Mutating a minibinder against a Bradyrhizobium LysR regulator

The binder covered an exposed strand of the target, a LysR family transcriptional regulator from Bradyrhizobium, along with a neighboring patch of hydrophobic side chains. Its first strand paired with the target's strand, and its first helix lay across the patch. All structures and binding effects here were computed, and would need confirming by experiment.

Target sequence: MLRALNLPIESIRTVVAISETGSLTKAASKLGLSQPAVTAQVKRLQGLIGGQLFVKTPNGTTVTSLGELVLRQVRIILEANDQMLRLAGHGNATVHRVGLSNFFAQGLLERAGSDDFSDLFICADHSSTIRKGLIEGYIDVACIFRYGRRFRSFKNCP

Starting binder, 87 residues: DDDYYEVLIFARNARGETQQLFRLIVSEDGEILENEVTGDVDPYLSIFKLLPAIPFDFLSDLGVKTLEVFDEDGKLLVAASVDDDDD

Predicted starting complex, target first:
Amino acid sequence: MLRALNLPIESIRTVVAISETGSLTKAASKLGLSQPAVTAQVKRLQGLIGGQLFVKTPNGTTVTSLGELVLRQVRIILEANDQMLRLAGHGNATVHRVGLSNFFAQGLLERAGSDDFSDLFICADHSSTIRKGLIEGYIDVACIFRYGRRFRSFKNCP
Amino acid sequence: DDDYYEVLIFARNARGETQQLFRLIVSEDGEILENEVTGDVDPYLSIFKLLPAIPFDFLSDLGVKTLEVFDEDGKLLVAASVDDDDD
């Protein structure tokens, strides 16, 4: 049996919270943890990965280049974890994962980072992919925009 | 009465079934032809706050100024400005 390195799920949630708030203190408050506990979880995860995900600056915490790459994968893991629990009846019908047709994505990207939307996972794709994701349990809400054209009688078209 | 724009919101209910929560149909002239809420939307009201930010450049170009969403009893659930050019 091959040895495998396991990443602690609670540390994964913690680093996502830090990336979203830009502050270990705000992440600790959001998660109901002490600031030393957040710091320890970040140190543990960085030690397991073998690199720094964040750097401290006088103006707050910023994500490193490695941190950006790792966080993309970490978000996928955390989303799968939370969705499994949600499908099993945990966490009552709280909306977490929103699929948007590609038509919506441009407007949303201009407004990303608002505190009102920090608890949502948002993905954009073709409408058929978004509907399939809802049916298969990968997203919780599908927002679809369609342009329609009514058929007219050939005799009545100008 | 020729072309239209349609916004649909679907969600999975507590029984695991996909249901339509919302359908908006707007004509090319900016007239709201349908604005229908179905099912229990209360758990999803935060998503309805996203709608004004996302599709409304097109709706604004058509002359739609506000989007108001009502339940079956006529109670206002969400109101949003489509024209967000002051920020």

The first mutant was D3F/P55A. Binder Asp3, in the opening loop, had hydrogen-bonded to target Tyr147 and salt-bridged to Arg149, while helical Pro55 touched target Phe104 and Phe145. Scored against the starting design, its predicted binding was better, making it the current lead. Phe3 lay against target Tyr147, Gly148 and Arg149, and binder Asp1 took over the salt bridge. Ala55 only grazed the target, but may have suited a helix better than proline.

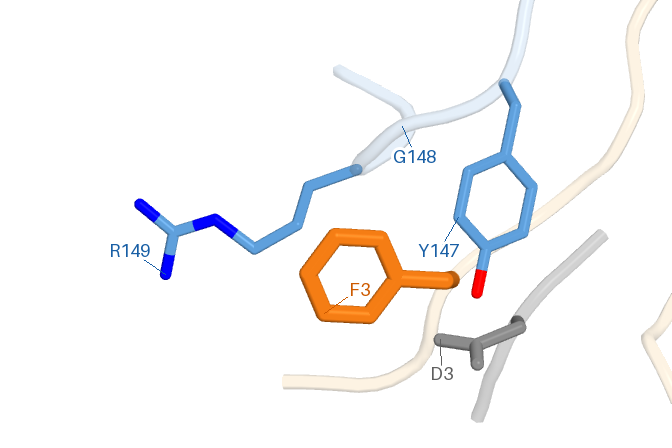
D3F beside target Tyr147, Gly148 and Arg149, with the old side chain gray, the new orange and target residues blue. Only one of the repeated predictions is pictured each time, with dashes for its possible hydrogen bonds; some don't hold up in repeat predictions, and the text doesn't count them.

L50R/F58S altered the helix, where Leu50 met target Phe117 and Leu120, and Phe58 met target Phe103 and Phe145. Modelled association was on par with the current lead, which stayed. Arg50 kept its packing, salt-bridged to target Asp119 and hydrogen-bonded to the Asp116 backbone. Ser58 bonded to the target's Phe103 backbone but lost Phe145, so gains and losses may have cancelled.

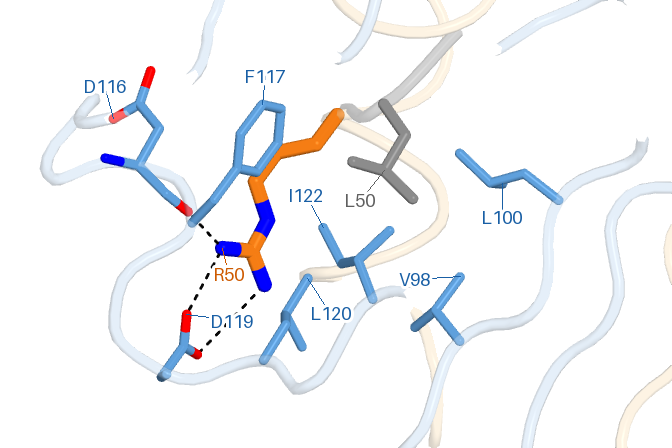
L50R near target Asp116, Phe117, Asp119 and Leu120.

Y5S/E6A changed the first strand, where Tyr5 rested on target Phe145 and Tyr147, and Glu6 salt-bridged to target Arg146. Predicted affinity held at the current lead's level, and neither mutation was kept. Ser5 still touched Phe145, while Ala6 lost the bridge but retained its backbone bond, suggesting that strand pairing mattered more.

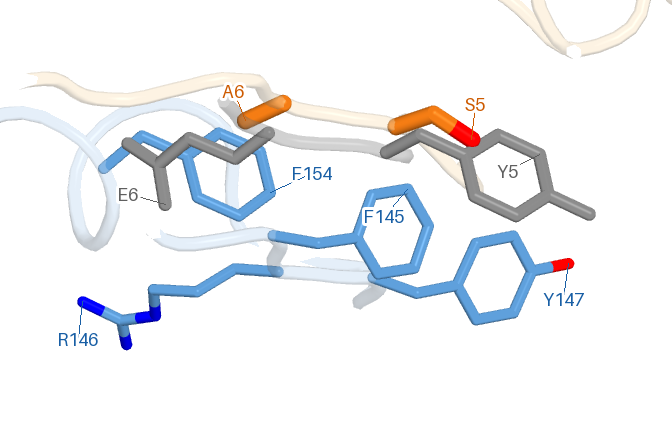
Y5S/E6A with target Phe145, Arg146, Tyr147 and Phe154.

F10E/I47T replaced strand residue Phe10, which leaned on target Ile144, and helical Ile47, which touched target His96, Leu120 and Val141. Computed binding was judged better, and this became the current lead. Glu10 salt-bridged to target Arg131, and Thr47 hydrogen-bonded to target His96. Either mutation could have been responsible.

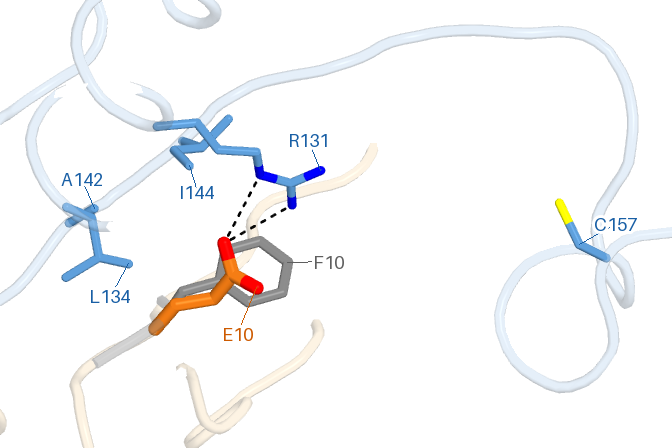
F10E among target Arg131, Leu134, Ala142 and Ile144.

L50R/D61S combined two helix mutations: Leu50 now touched target Asp116 and Phe117, while Asp61 had no lasting contact. Predicted association matched the current lead, which was retained. Arg50 again reached target Asp119 and Ser61 stayed clear, so the new salt bridge apparently added little here.

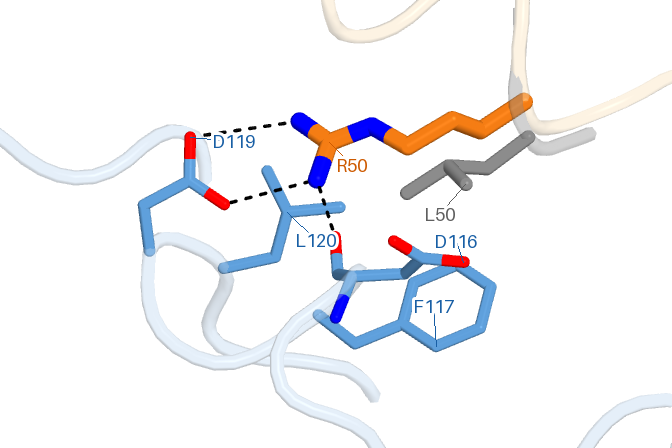
L50R with target Asp116, Phe117, Asp119 and Leu120.

E10A/L50R replaced Glu10, the partner of target Arg131 and Leu134, and Leu50, beside target Asp116 and Phe117. It raised predicted affinity and became the current lead. Ala10 kept only its backbone bond to target Ala142, while Arg50 repeated its earlier contacts. The previous mutant hinted that alanine, or the combination, made the difference, perhaps by sparing a charged group the cost of shedding water.

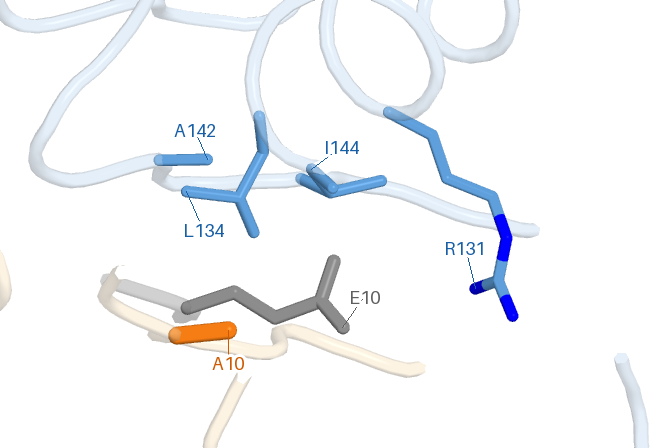
E10A facing target Arg131, Leu134, Ala142 and Ile144.

In L8A/E28R, strand residue Leu8 had touched target Phe154, and loop residue Glu28 had hydrogen-bonded to target Tyr147. Modelled binding was judged worse than the current lead's, and the mutant was dropped. Both contacts disappeared, and either loss could have mattered, although Ala8 still paired with the target's Ile144 backbone.

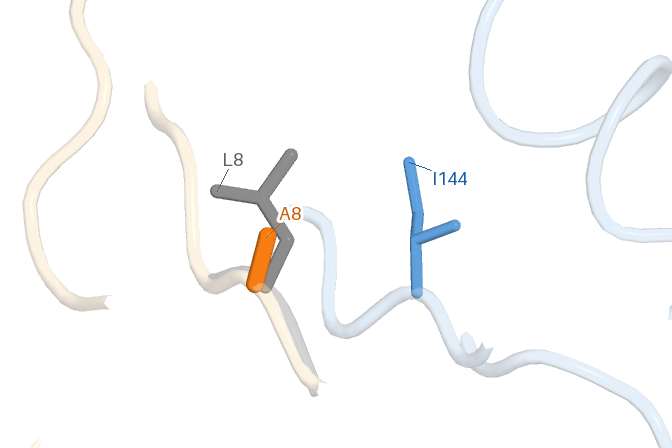
L8A near target Ile144, with the old binder laid onto the new pose.

E6D/A11N changed strand residues Glu6, which engaged target Arg146 and Phe151, and Ala11, which sat against target Val141. Association was predicted to be disfavored, leaving the current lead in place. Asp6 lost the salt bridge, and Asn11 barely reached the target. Binder Tyr4 also lost its backbone bond to target Gly148, suggesting looser pairing.

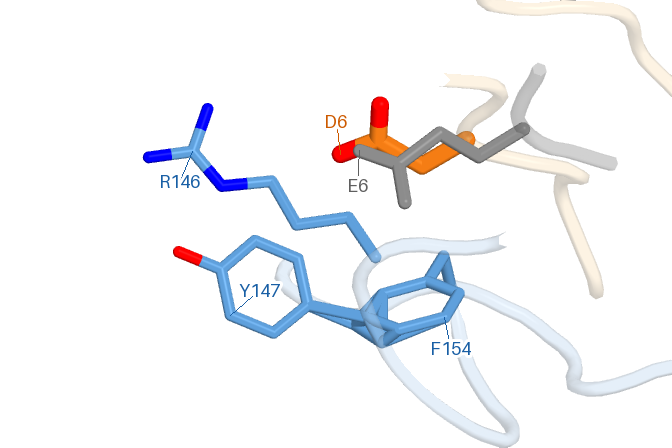
E6D with target Arg146, Tyr147 and Phe154, the old binder laid onto the new pose.

A10T/F58L replaced Ala10, backbone-bonded to target Ala142, and Phe58, nestled among target Phe103, Phe104 and Phe145. Predicted affinity fell below the current lead's, so both were discarded. Thr10 added contact with target Leu134, and Leu58 touched the same rings, so these contacts did not explain the decline.

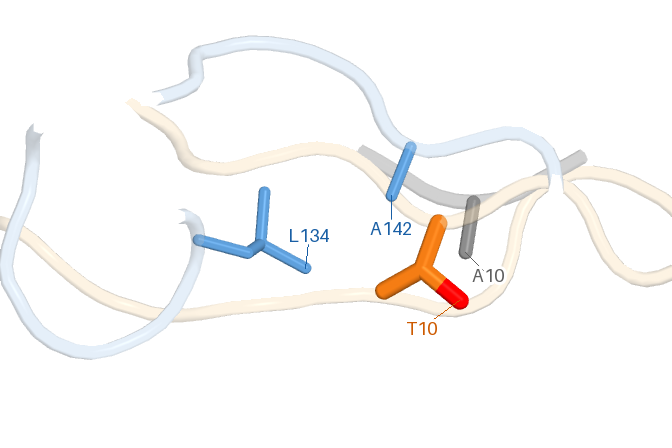
A10T beside target Leu134 and Ala142.

Y4F/E6D involved Tyr4, which paired with target Gly148 and touched Phe151, and Glu6, the partner of target Arg146. Computed binding came out worse, and the current lead stood. The binder shifted, with Phe4 pairing to Phe151 instead and Phe3 leaving its previous target partners. Asp6 kept the salt bridge, pointing to the displaced strand as a possible cause.

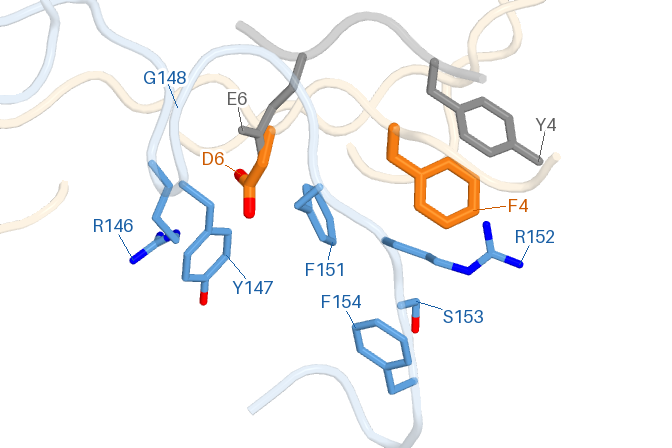
Y4F/E6D with target Arg146, Tyr147, Gly148 and Phe151.

F58P/T66S changed Phe58 in the target's aromatic cluster and Thr66, a fourth-strand residue without steady contact. Modelled association was disfavored relative to the current lead, and neither was adopted. Ser66 remained uninvolved, while Pro58 lost target Phe145 and may have strained the helix, since proline lacks a backbone hydrogen-bond donor.

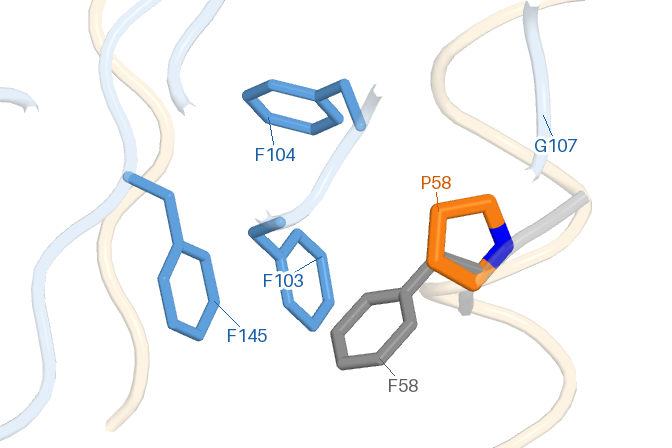
F58P near target Phe103, Phe104, Gly107 and Phe145.

R12T/F58Y replaced Arg12, whose side chain bonded to the backbone of target Leu134 and Ile135, and Phe58 in the aromatic cluster. Predicted affinity stayed at baseline, as did the choice of lead. Thr12 retained the Leu134 bond and backbone pairing with target Asp140, and Tyr58 kept phenylalanine's partners, plausibly preserving what mattered.

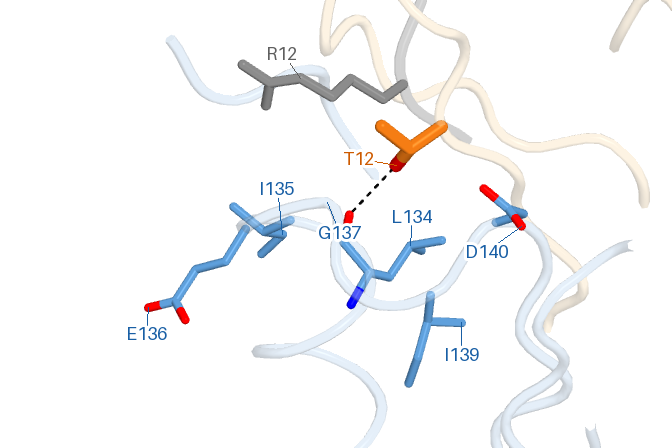
R12T alongside target Leu134, Ile135, Gly137 and Asp140.

In T18V/Y44F, second-strand Thr18 had touched target Leu134, and loop residue Tyr44 had touched target Val141. Computed binding was equivalent, so the current lead remained. Val18 and Phe44 kept those contacts, suggesting that neither hydroxyl contributed much.

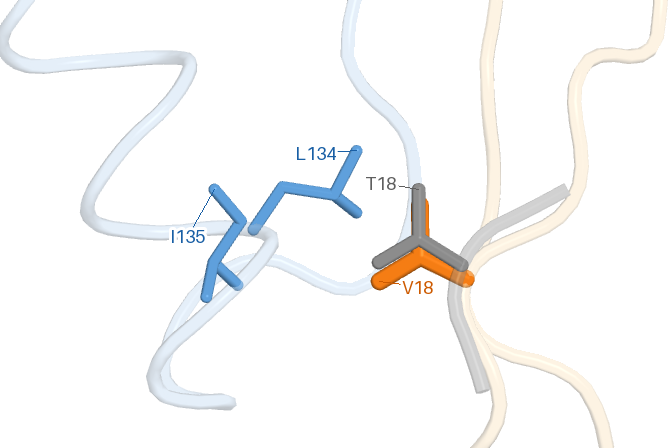
T18V next to target Leu134 and Ile135.

A55I/F58R changed helical Ala55, against target Phe104, and Phe58, against target Phe103, Phe104 and Phe145. Predicted association was less favorable than for the current lead, and the pair was set aside. Ile55 gained target Cys143, but Arg58 lost Phe145, and binder Thr47 and Arg50 lost some packing. Extra bulk or charge may have unseated the helix.

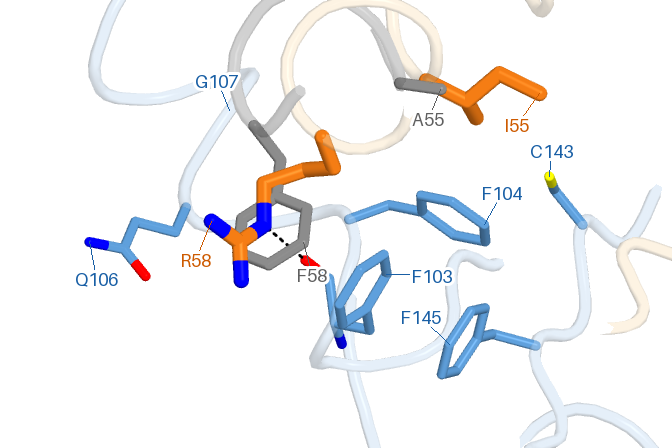
A55I/F58R among target Phe103, Phe104, Cys143 and Phe145.

L8V/I54R replaced Leu8, on target Phe154, and helical Ile54, tucked against target Gly107, Leu108 and Phe117. Predicted affinity dropped far below the current lead's, and both were rejected. Val8 no longer reached Phe154. Arg54 left Leu108 and Phe117 and approached target Arg111, probably trading hydrophobic packing for charge repulsion.

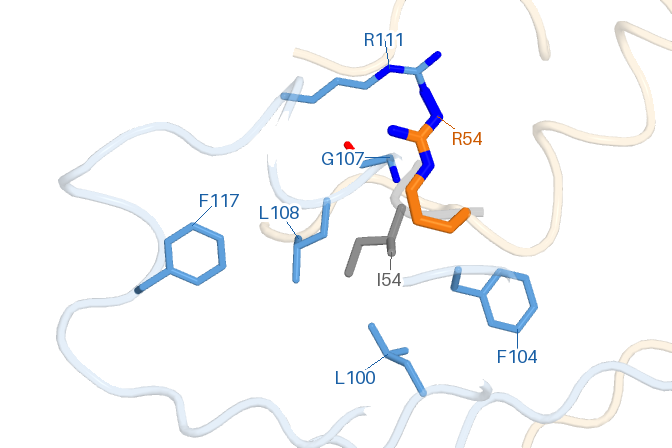
I54R amid target Phe104, Gly107, Leu108, Arg111 and Phe117.

D1S/E28D altered loop residues Asp1, which brushed target Arg149, and Glu28, bonded to target Tyr147. Modelled binding was judged equivalent, leaving the current lead unchanged. Ser1 stayed peripheral and Asp28 lost contact, suggesting that the Tyr147 bond was dispensable.

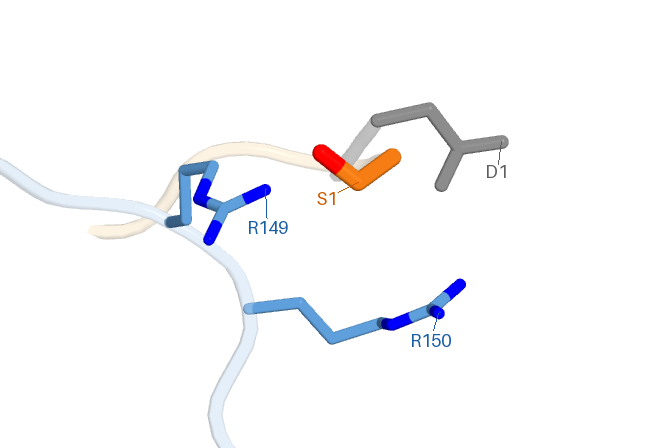
D1S near target Arg149 and Arg150, with the old binder laid onto the new pose.

L8F/A11E replaced Leu8, against target Phe154, and Ala11, against target Val141. Association was computed to be disfavored relative to the current lead, and neither mutation was carried forward. Phe8 packed against target Ile144 instead, while Glu11 only skimmed target Leu134, Asp140 and Val141. An acid near Asp140 may have been unwelcome.

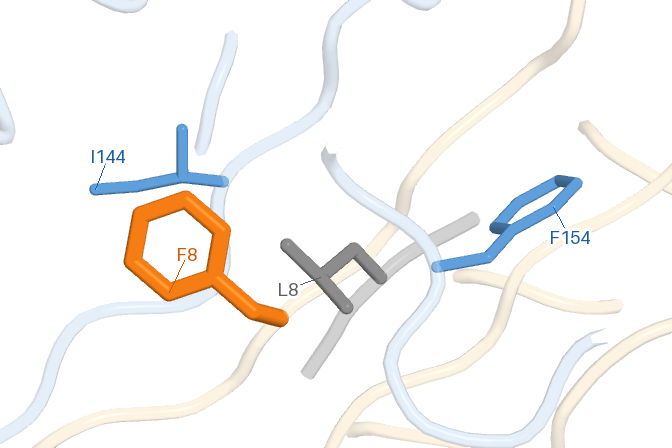
L8F with target Ile144 and Phe154.

The best design overall was therefore the E10A/L50R mutant, which differed from the start by D3F, F10A, I47T, L50R and P55A. Its predicted binding was far better than the starting design's, and its interface was modelled with confidence.

Final binder: DDFYYEVLIAARNARGETQQLFRLIVSEDGEILENEVTGDVDPYLSTFKRLPAIAFDFLSDLGVKTLEVFDEDGKLLVAASVDDDDD

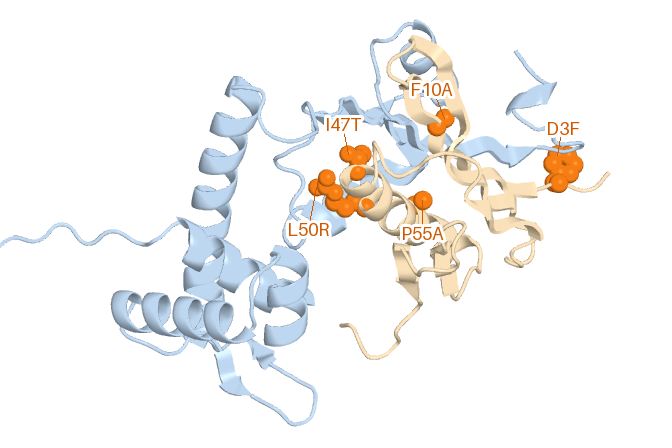
The final complex, with the target pale blue, the binder pale orange and side chains that differ from the start as orange spheres.

For this target, the predictions favored unbroken backbone pairing of binder positions 4, 6, 8, 10 and 12 with target Gly148, Arg146, Ile144, Ala142 and Asp140. Along that stretch they favored phenylalanine at 3, leucine at 8 and alanine at 10 and 11, with glutamate or alanine rather than aspartate at 6. On the binder helix they favored hydrophobic Ile54, small Ala55 and an aromatic ring at 58, with Thr47 and Arg50 meeting target His96 and Asp119 at the polar rim.

The predictions argued against positive charge at binder position 54, proline or arginine at 58, and larger polar residues at 11. Because mutations came in pairs, each preference remained an inference, but together they favored preserving strand pairing and hydrophobic fit over simply adding salt bridges.